Designing a minibinder for an Azospirillum histidine kinase/HSP90-like ATPase domain

The binder covers a largely helical surface on its target, a histidine kinase/HSP90-like ATPase domain-containing protein from Azospirillum. Leucines and phenylalanines form a hydrophobic patch there, bordered by acidic and polar side chains, and the 68-residue binder meets it with its first two helices. All structures and effects on binding described here come from computation rather than experiment.

Target sequence: MDDTVTNRLDLVLRNELSELERLAAAVDEFIERYDLPPGLGFKFNLCFDELITNTVSYGYGDSGPHEIRVRLESDAVEMRAEVEDDAAAFDPFDEAPPPDLTSAVEDRRVGGLGVFLVKKTMDRAIYRREGDRNLVLLAKALA

Starting binder sequence: DDERLERFMRAALRLFRELRRIGLSPEEQAEAKALFWRIVTGDDDPDPDFDRIADRVIAIVERALRER

In silico complex, binder last:
């Protein structure tokens, strides 16, 4: 008897920022459909906004068509997301300095705030490079 | 605390979405996010109104766009 139930949704996004609205709607629908805690929606959407905006804005050397693949999953313990793209290799969780309240010198890559927020909202945030693809895994416990 | 962090994250998400909707370049979005962070971290208010701060940043951006 299989004692594992995994809810799953796959999306394929174009490398366009307008696709984030479609993703956000899918996340909300996924959470409602499977009775997940409502607070998870904004957490995952905040992470997606930062990660995918960075990929679309900085990850491609050309403006050609590219796909970003998103998989949402949940089980009895946690909600997870996988984001996969063929952009340039970039680990968003690499040793960036934490924000410093006393520093007026800003790194113009203030996407550091976005990465900081991902690390504060998720229980796990893992980056892997597989061949020519980036894979980011996010996970947040249901309780 | 967790409630304050949640209010901050909700305001930040709204700001990020508005900056995208306005159509800013990636560099302009980064600058607006930096401004938001600077106001939030420079405020001595123990209970900041993060939505009001986000609205202030949006207004600054919209004014700058009109003046281009």
């Amino acid at each position: 008897m299989d004692d594992t139930v995994t809810n799953r949704l796959d999306l394929v996004l174009r490398n366009e920022l307008s696709e984030l609205e479609r993703l956000a709607a899918a996340v909300d629908e996924f959470i409602e459909r499977y009775d997940l805690p409502p607070g998870l929606g904004f957490k995952f959407n905040l992470c997606f906004d930062e990660l995918i905006t960075n990929t679309v804005s900085y990850g491609y050397g050309d403006s050609g068509p590219h796909e970003i693949r998103v998989r949402l999953e949940s089980d009895a313990v946690e909600m997870r997301a996988e984001v996969e793209d063929d952009a340039a290799a970039f680990d968003p969780f690499d040793e960036a300095p934490p924000p410093d309240l006393t520093s007026a010198v800003e790194d113009r890559r203030v996407g550091g705030l976005g990465v900081f927020l991902v690390k504060k909202t998720m229980d796990r945030a893992i980056y892997r490079r597989e061949g020519d693809r980036n894979l980011v895994l996010l996970a947040k416990a249901l309780a | 605390d967790d409630e304050r962090l949640e209010r901050f994250m909700r305001a930040a998400l709204r700001l990020f979405r508005e900056l995208r909707r306005i159509g800013l370049s990636p560099e302009e979005q980064a600058e607006a996010k930096a401004l938001f962070w600077r106001i939030v971290t420079g405020d001595d208010d123990p209970d900041p109104d993060f939505d009001r701060i986000a609205d202030r940043v949006i207004a600054i951006v919209e004014r700058a766009l009109r003046e281009r």

Every change is made in the binder. Each variant is built on and compared with the reference, the best design so far.

What does A30D do in helix 2?

Prediction: The change is computed to be favorable and is kept. Ala30 only grazes the target's Val110, whereas Asp30 rests against the target's Tyr58 and forms a hydrogen bond with it, which a methyl side chain cannot do.

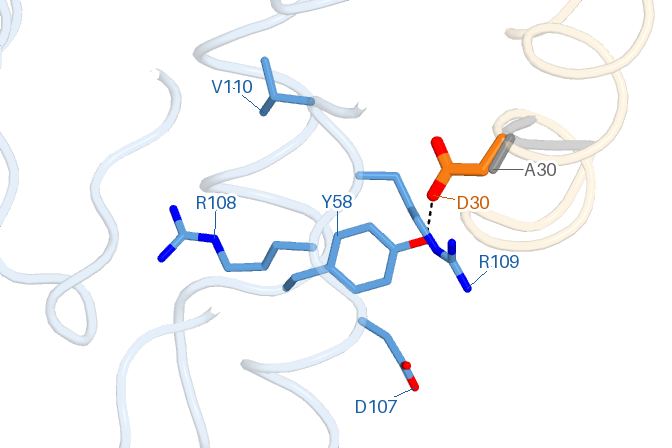
A30D, with the old side chain gray, the new one orange, and target residues including Tyr58 and Val110 blue. Here and below, any dashes link polar atoms that lie close in one sampled model; a bond that most other predictions lack is treated as absent in the text.

How does F16R fare in helix 1?

Prediction: It is expected to be deleterious, and the reference stands. Phe16 contacts the target's Leu46, Asp49, Glu50, Leu113 and Leu117. The arginine variant cannot be placed reliably, but a charge probably suits those leucines poorly despite the nearby acids.

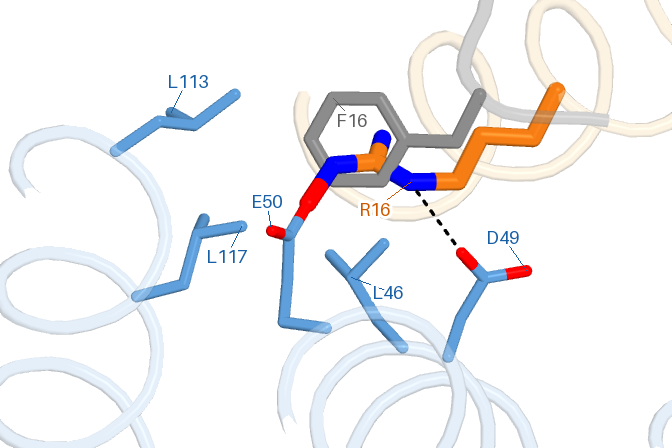
F16R with target residues Leu46, Asp49, Glu50, Leu113 and Leu117.

What follows from W37G in helix 2?

Prediction: The variant is less likely to bind, by the model, and is dropped. Trp37 lies against the target's Gly112, Leu113 and Phe116. Glycine removes that broad surface and may loosen the helix, though the variant's position on the target is uncertain.

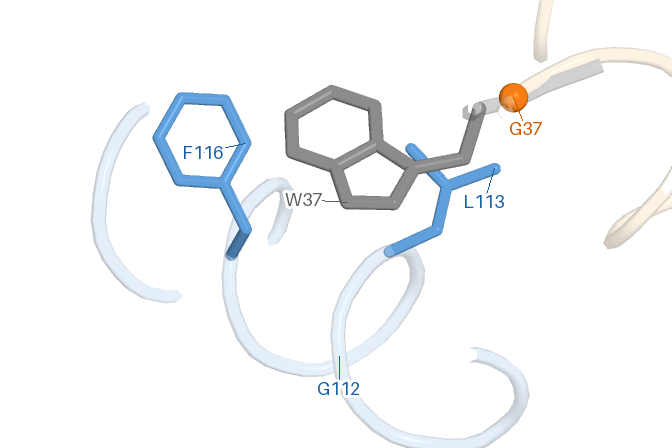
W37G with target residues Gly112, Leu113 and Phe116.

What is the effect of R10V in helix 1?

Prediction: It is computed to be unfavorable, so Arg10 stays. Arginine leans on the target's Phe42. No dependable arrangement emerges for valine, which may be too short for this contact and is also a poorer helix former.

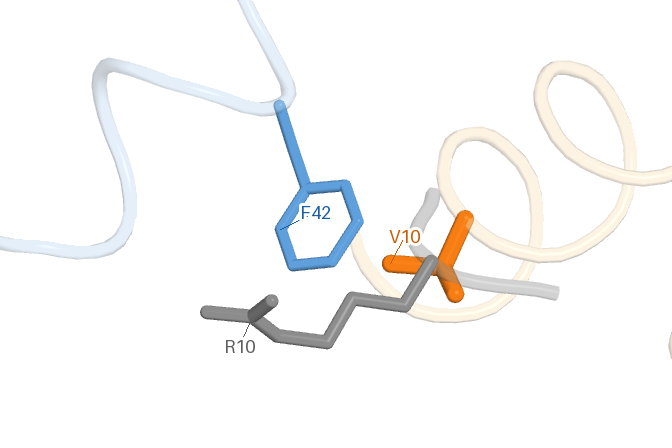
R10V beside the target's Phe42.

What about L5A, early in helix 1?

Prediction: The change is predicted to be deleterious and is set aside. Leu5 touches the target's Lys120, plausibly along its hydrocarbon stem. Alanine would offer less surface, although the model cannot settle where this variant sits.

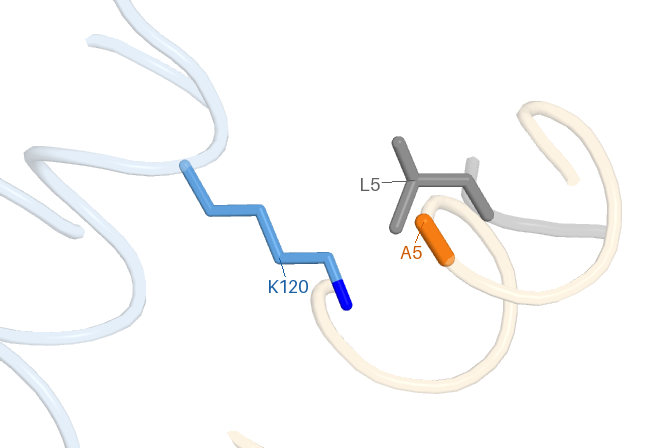
L5A beside the target's Lys120.

How do F8L and M9T act together in helix 1?

Prediction: The pair is computed to be strongly favorable, and both enter the reference. Phe8 contacts the target's Leu113, Phe116 and Leu117, while Leu8 keeps only Leu117. Thr9 retains methionine's contacts with the target's Phe42, Leu46 and Thr121 but gives up Lys43.

Elsewhere, the binder's Leu5, Leu13 and Phe36 gain the target's Thr121, Asn45 and Leu113, respectively. Its Phe16 leaves Leu117, and its Asp30 lies less snugly against Tyr58. Smaller side chains may let the helices seat better, but neither change can be credited alone.

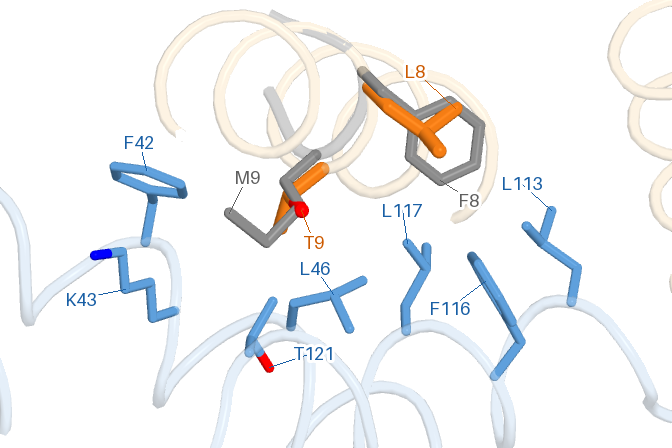
F8L and M9T with target residues including Phe42, Leu46, Leu117 and Thr121.

What happens with R17Q in helix 1 and K33H in helix 2?

Prediction: This variant is less likely to bind, by the model, and is not kept. His33 trades lysine's salt bridge to the target's Glu50 for contact with Leu113, while binder position 17 remains at the fringe. The binder's Trp37 gains the target's Pro99, but Asp30 loses its hydrogen bond to Tyr58. The lost polar interactions may matter, though the two changes are not separated.

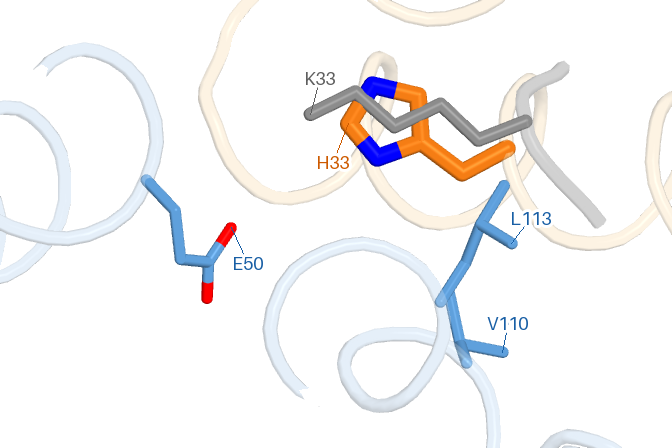
K33H with target residues Glu50, Val110 and Leu113.

What does E6D do in helix 1?

Prediction: It is predicted to be beneficial and is carried forward. Both acids contact the target's Phe42, but Asp6 adds a salt bridge to the target's Lys43. The shorter side chain seems to position the same charge better.

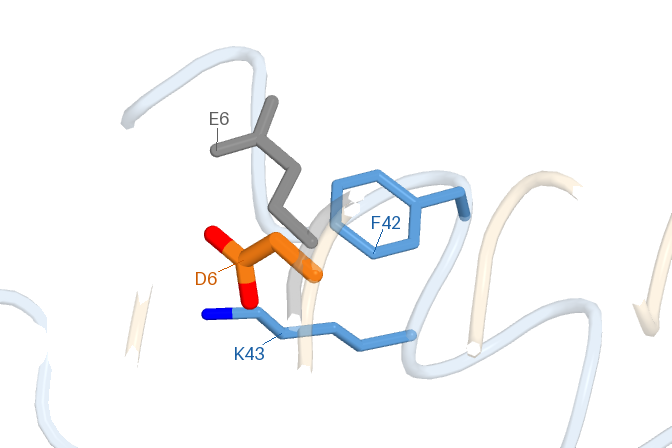
E6D with target residues Phe42 and Lys43.

How does R10K fare in helix 1?

Prediction: It is predicted to be neutral, and the reference keeps arginine. Lysine preserves the contact with the target's Phe42. Given the valine result, a long, positively charged side chain appears to suit this position.

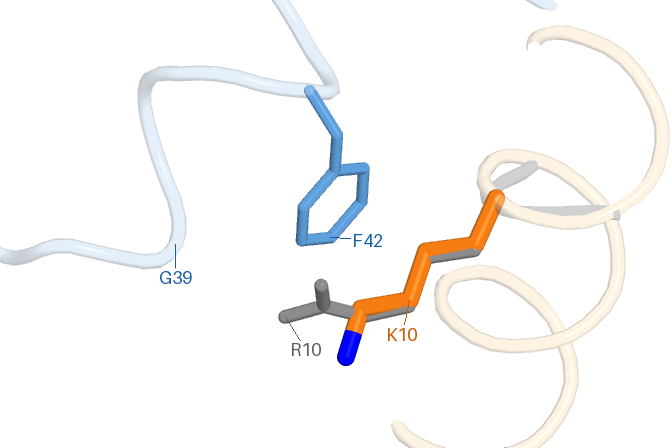
R10K with target residues Gly39 and Phe42.

What comes of A12Y in helix 1 with L24A in the following loop?

Prediction: The pair is computed to be strongly unfavorable and is discarded. Ala12 only brushes the target's Leu46 and Leu117. Tyr12 presses on both, reaches Leu113 and Gly114, and hydrogen bonds to Glu50. The binder's Phe16 shifts from the target's Leu113 and Gly114 to Glu50 and Thr53, suggesting crowding, even as its Arg17 gains a salt bridge to the target's Asp49. Binder position 24 has no lasting target contact either way.

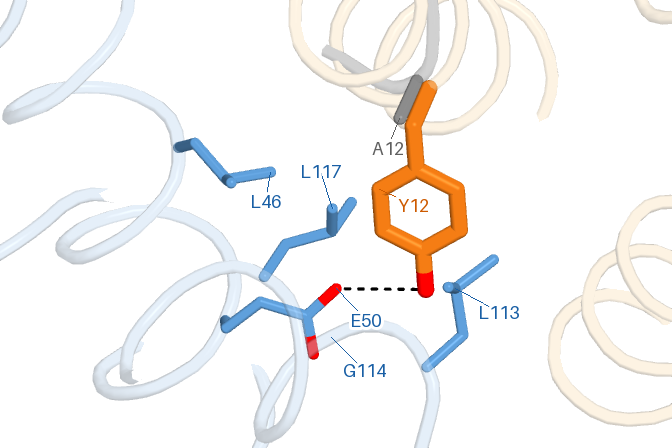
A12Y with target residues Leu46, Glu50, Leu113, Gly114 and Leu117.

What does A12Y do alone?

Prediction: It is predicted to be strongly deleterious even without the loop change, so Ala12 stays. Tyrosine makes the same contacts, and the binder's Phe16 again leaves the target's Leu113. The binder's Leu5 and Leu13 also lose the target's Thr121 and Leu46, respectively. The ring apparently gains its contacts at its neighbors' expense.

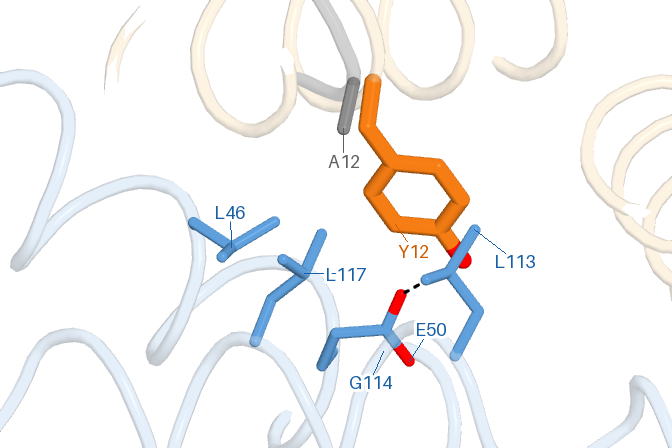
A12Y with target residues including Leu46, Glu50 and Leu113.

What is the effect of A54V in helix 3?

Prediction: The variant is more likely to bind, by the model, and becomes the reference. Neither side chain makes a persistent target contact, and the binder's Lys33 loses its salt bridge to the target's Glu50. The contacts do not explain the gain.

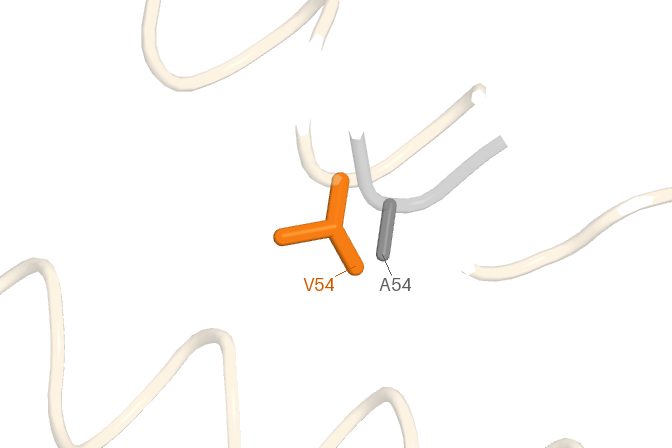
A54V, with no target residue near enough to be drawn.

How does A12Y fare with the binder's Val54 in place?

Prediction: It is computed to be highly unfavorable and is dropped. Tyr12 replaces alanine's glancing contacts with fuller ones to the target's Leu46, Leu113 and Leu117, and adds Gly114. The binder's Phe16 moves from Leu113 and Gly114 toward the target's Glu50, and its Trp37 loses the target's Phe116.

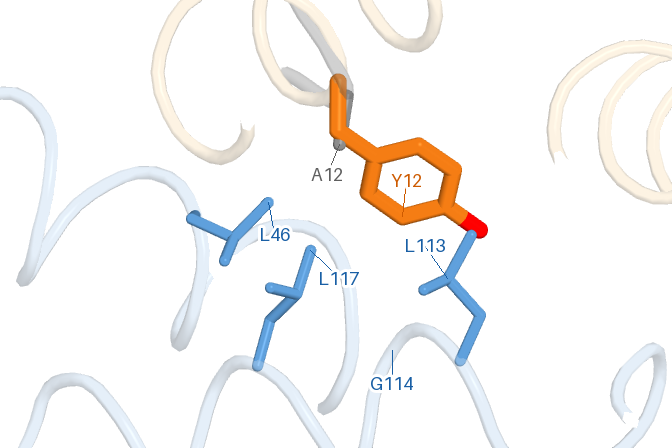
A12Y with target residues Leu46, Leu113, Gly114 and Leu117.

What does R10K do in this reference?

Prediction: It is again computed to be neutral and is not adopted. Either side chain lies against the target's Phe42, so arginine's guanidinium group seems dispensable.

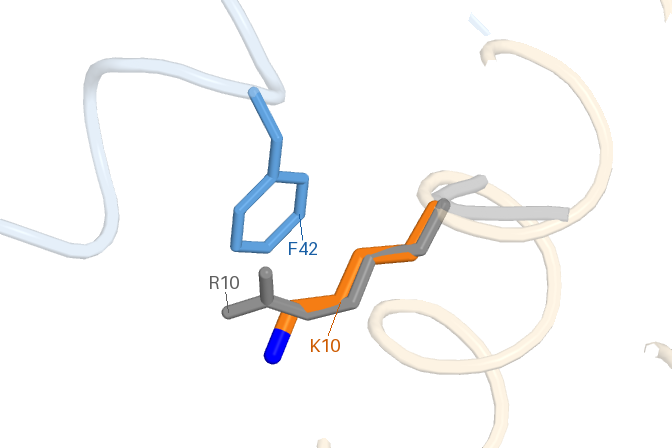
R10K beside the target's Phe42.

What about R17N in helix 1?

Prediction: The change is predicted to be deleterious, and Arg17 remains. Arginine skims the target's Ala24, Asn45 and Asp49, and asparagine only Asp49. Such faint contacts explain little, but longer-range attraction to that acid may be lost.

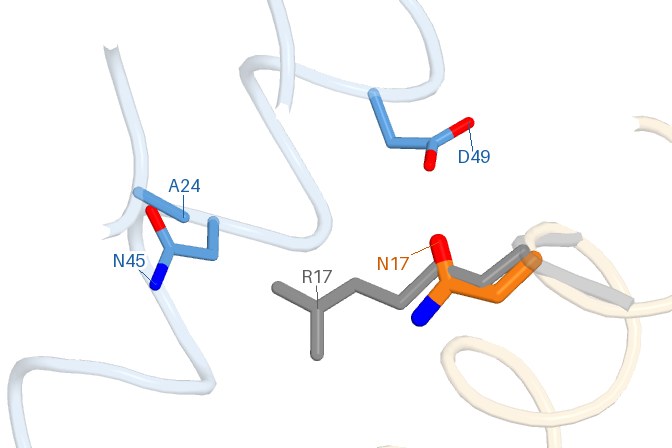
R17N with target residues Ala24, Asn45 and Asp49.

What follows from R20L in helix 1?

Prediction: The variant is far less likely to bind, by the model, and is set aside. Leucine keeps arginine's contact with the target's Leu17 but cannot form its salt bridge to Asp49, and the binder's Phe16 also loses Asp49. Charge pairing is probably the main contribution here.

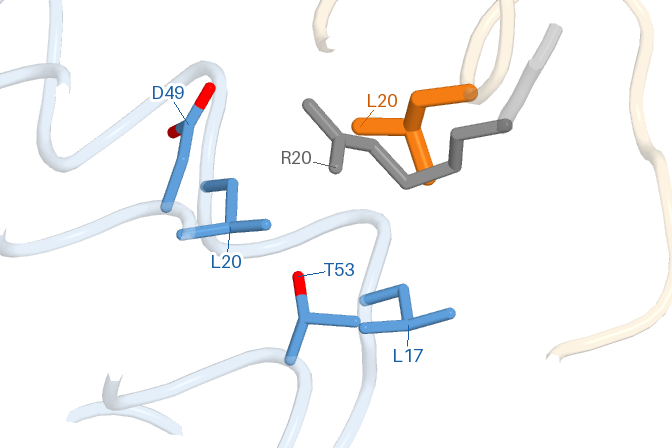
R20L with target residues Leu17, Leu20, Asp49 and Thr53.

What happens when A12Y is combined with T41A in helix 2?

Prediction: The pair is predicted to be strongly deleterious, and neither is kept. Tyr12 contacts the target's Leu46 and Leu117, while the binder's Leu13 loses Leu46 and Asp49 and its Phe16 loses Leu113. Binder position 41 has no consistent target contact before or after, so tyrosine is the likelier cause.

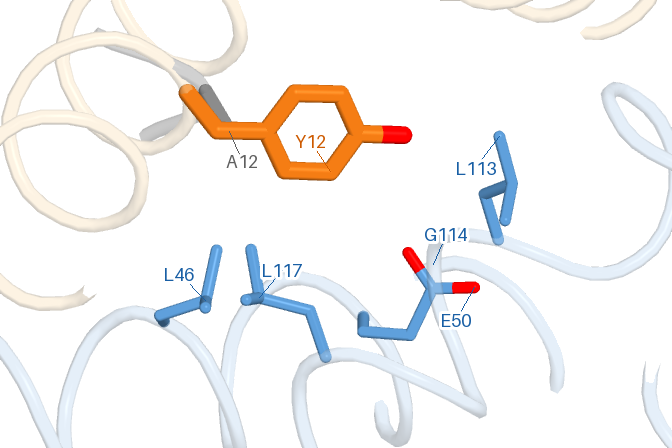
A12Y with target residues including Leu46, Leu113 and Leu117.

How do R10K and A12Y act together?

Prediction: They are computed to be highly unfavorable, and the reference stands. Lys10 holds the target's Phe42, and Tyr12 meets its Leu46, Leu113 and Leu117. The binder's Phe16 exchanges the target's Leu113 and Gly114 for Glu50, and its Trp37 exchanges Phe116 for Leu101, again suggesting crowding by tyrosine.

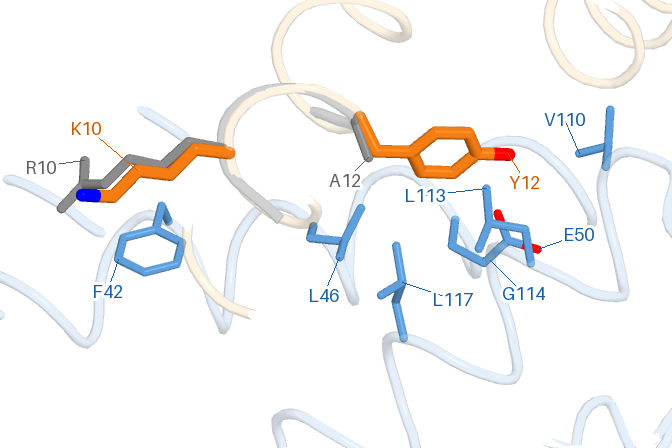
R10K and A12Y with target residues including Phe42, Leu46, Leu113 and Leu117.

The best design overall carries E6D, F8L, M9T, A30D and A54V. By the model, it is far more likely to bind than the starting design, and its interface is predicted with confidence.

Final binder sequence: DDERLDRLTRAALRLFRELRRIGLSPEEQDEAKALFWRIVTGDDDPDPDFDRIVDRVIAIVERALRER

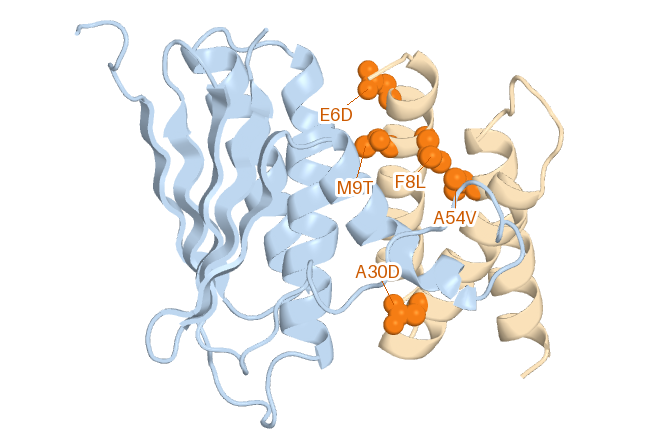
The whole final complex, with the target pale blue, the binder pale orange, and side chains that differ from the start as orange spheres.

The predictions favor a binder that covers the target's hydrophobic patch without overfilling it. Aromatic residues carry much of this: the binder's Phe16 on the target's Leu46, Leu113 and Gly114, Phe36 on Leu113, and Trp37 on Leu113 and Phe116. Around them, helix 1 supplies leucines at positions 5 and 13, the compact pairing of Leu8 and Thr9, and arginine or lysine at position 10 against the target's Phe42.

At the rim, the predictions favor matched polar groups: the binder's Arg20, with Arg17 nearby, for the target's Asp49, Asp6 for Lys43, and Asp30 for Tyr58. Valine at binder position 54 is also favored, for unclear reasons. They disfavor trimming the binder's Leu5 or Trp37, replacing Phe16 with arginine, or removing the long basic side chains at positions 10, 17 and especially 20. Position 12 is best left small, since every variant with tyrosine there takes Phe16 off the target's Leu113 and is predicted to be far less likely to bind.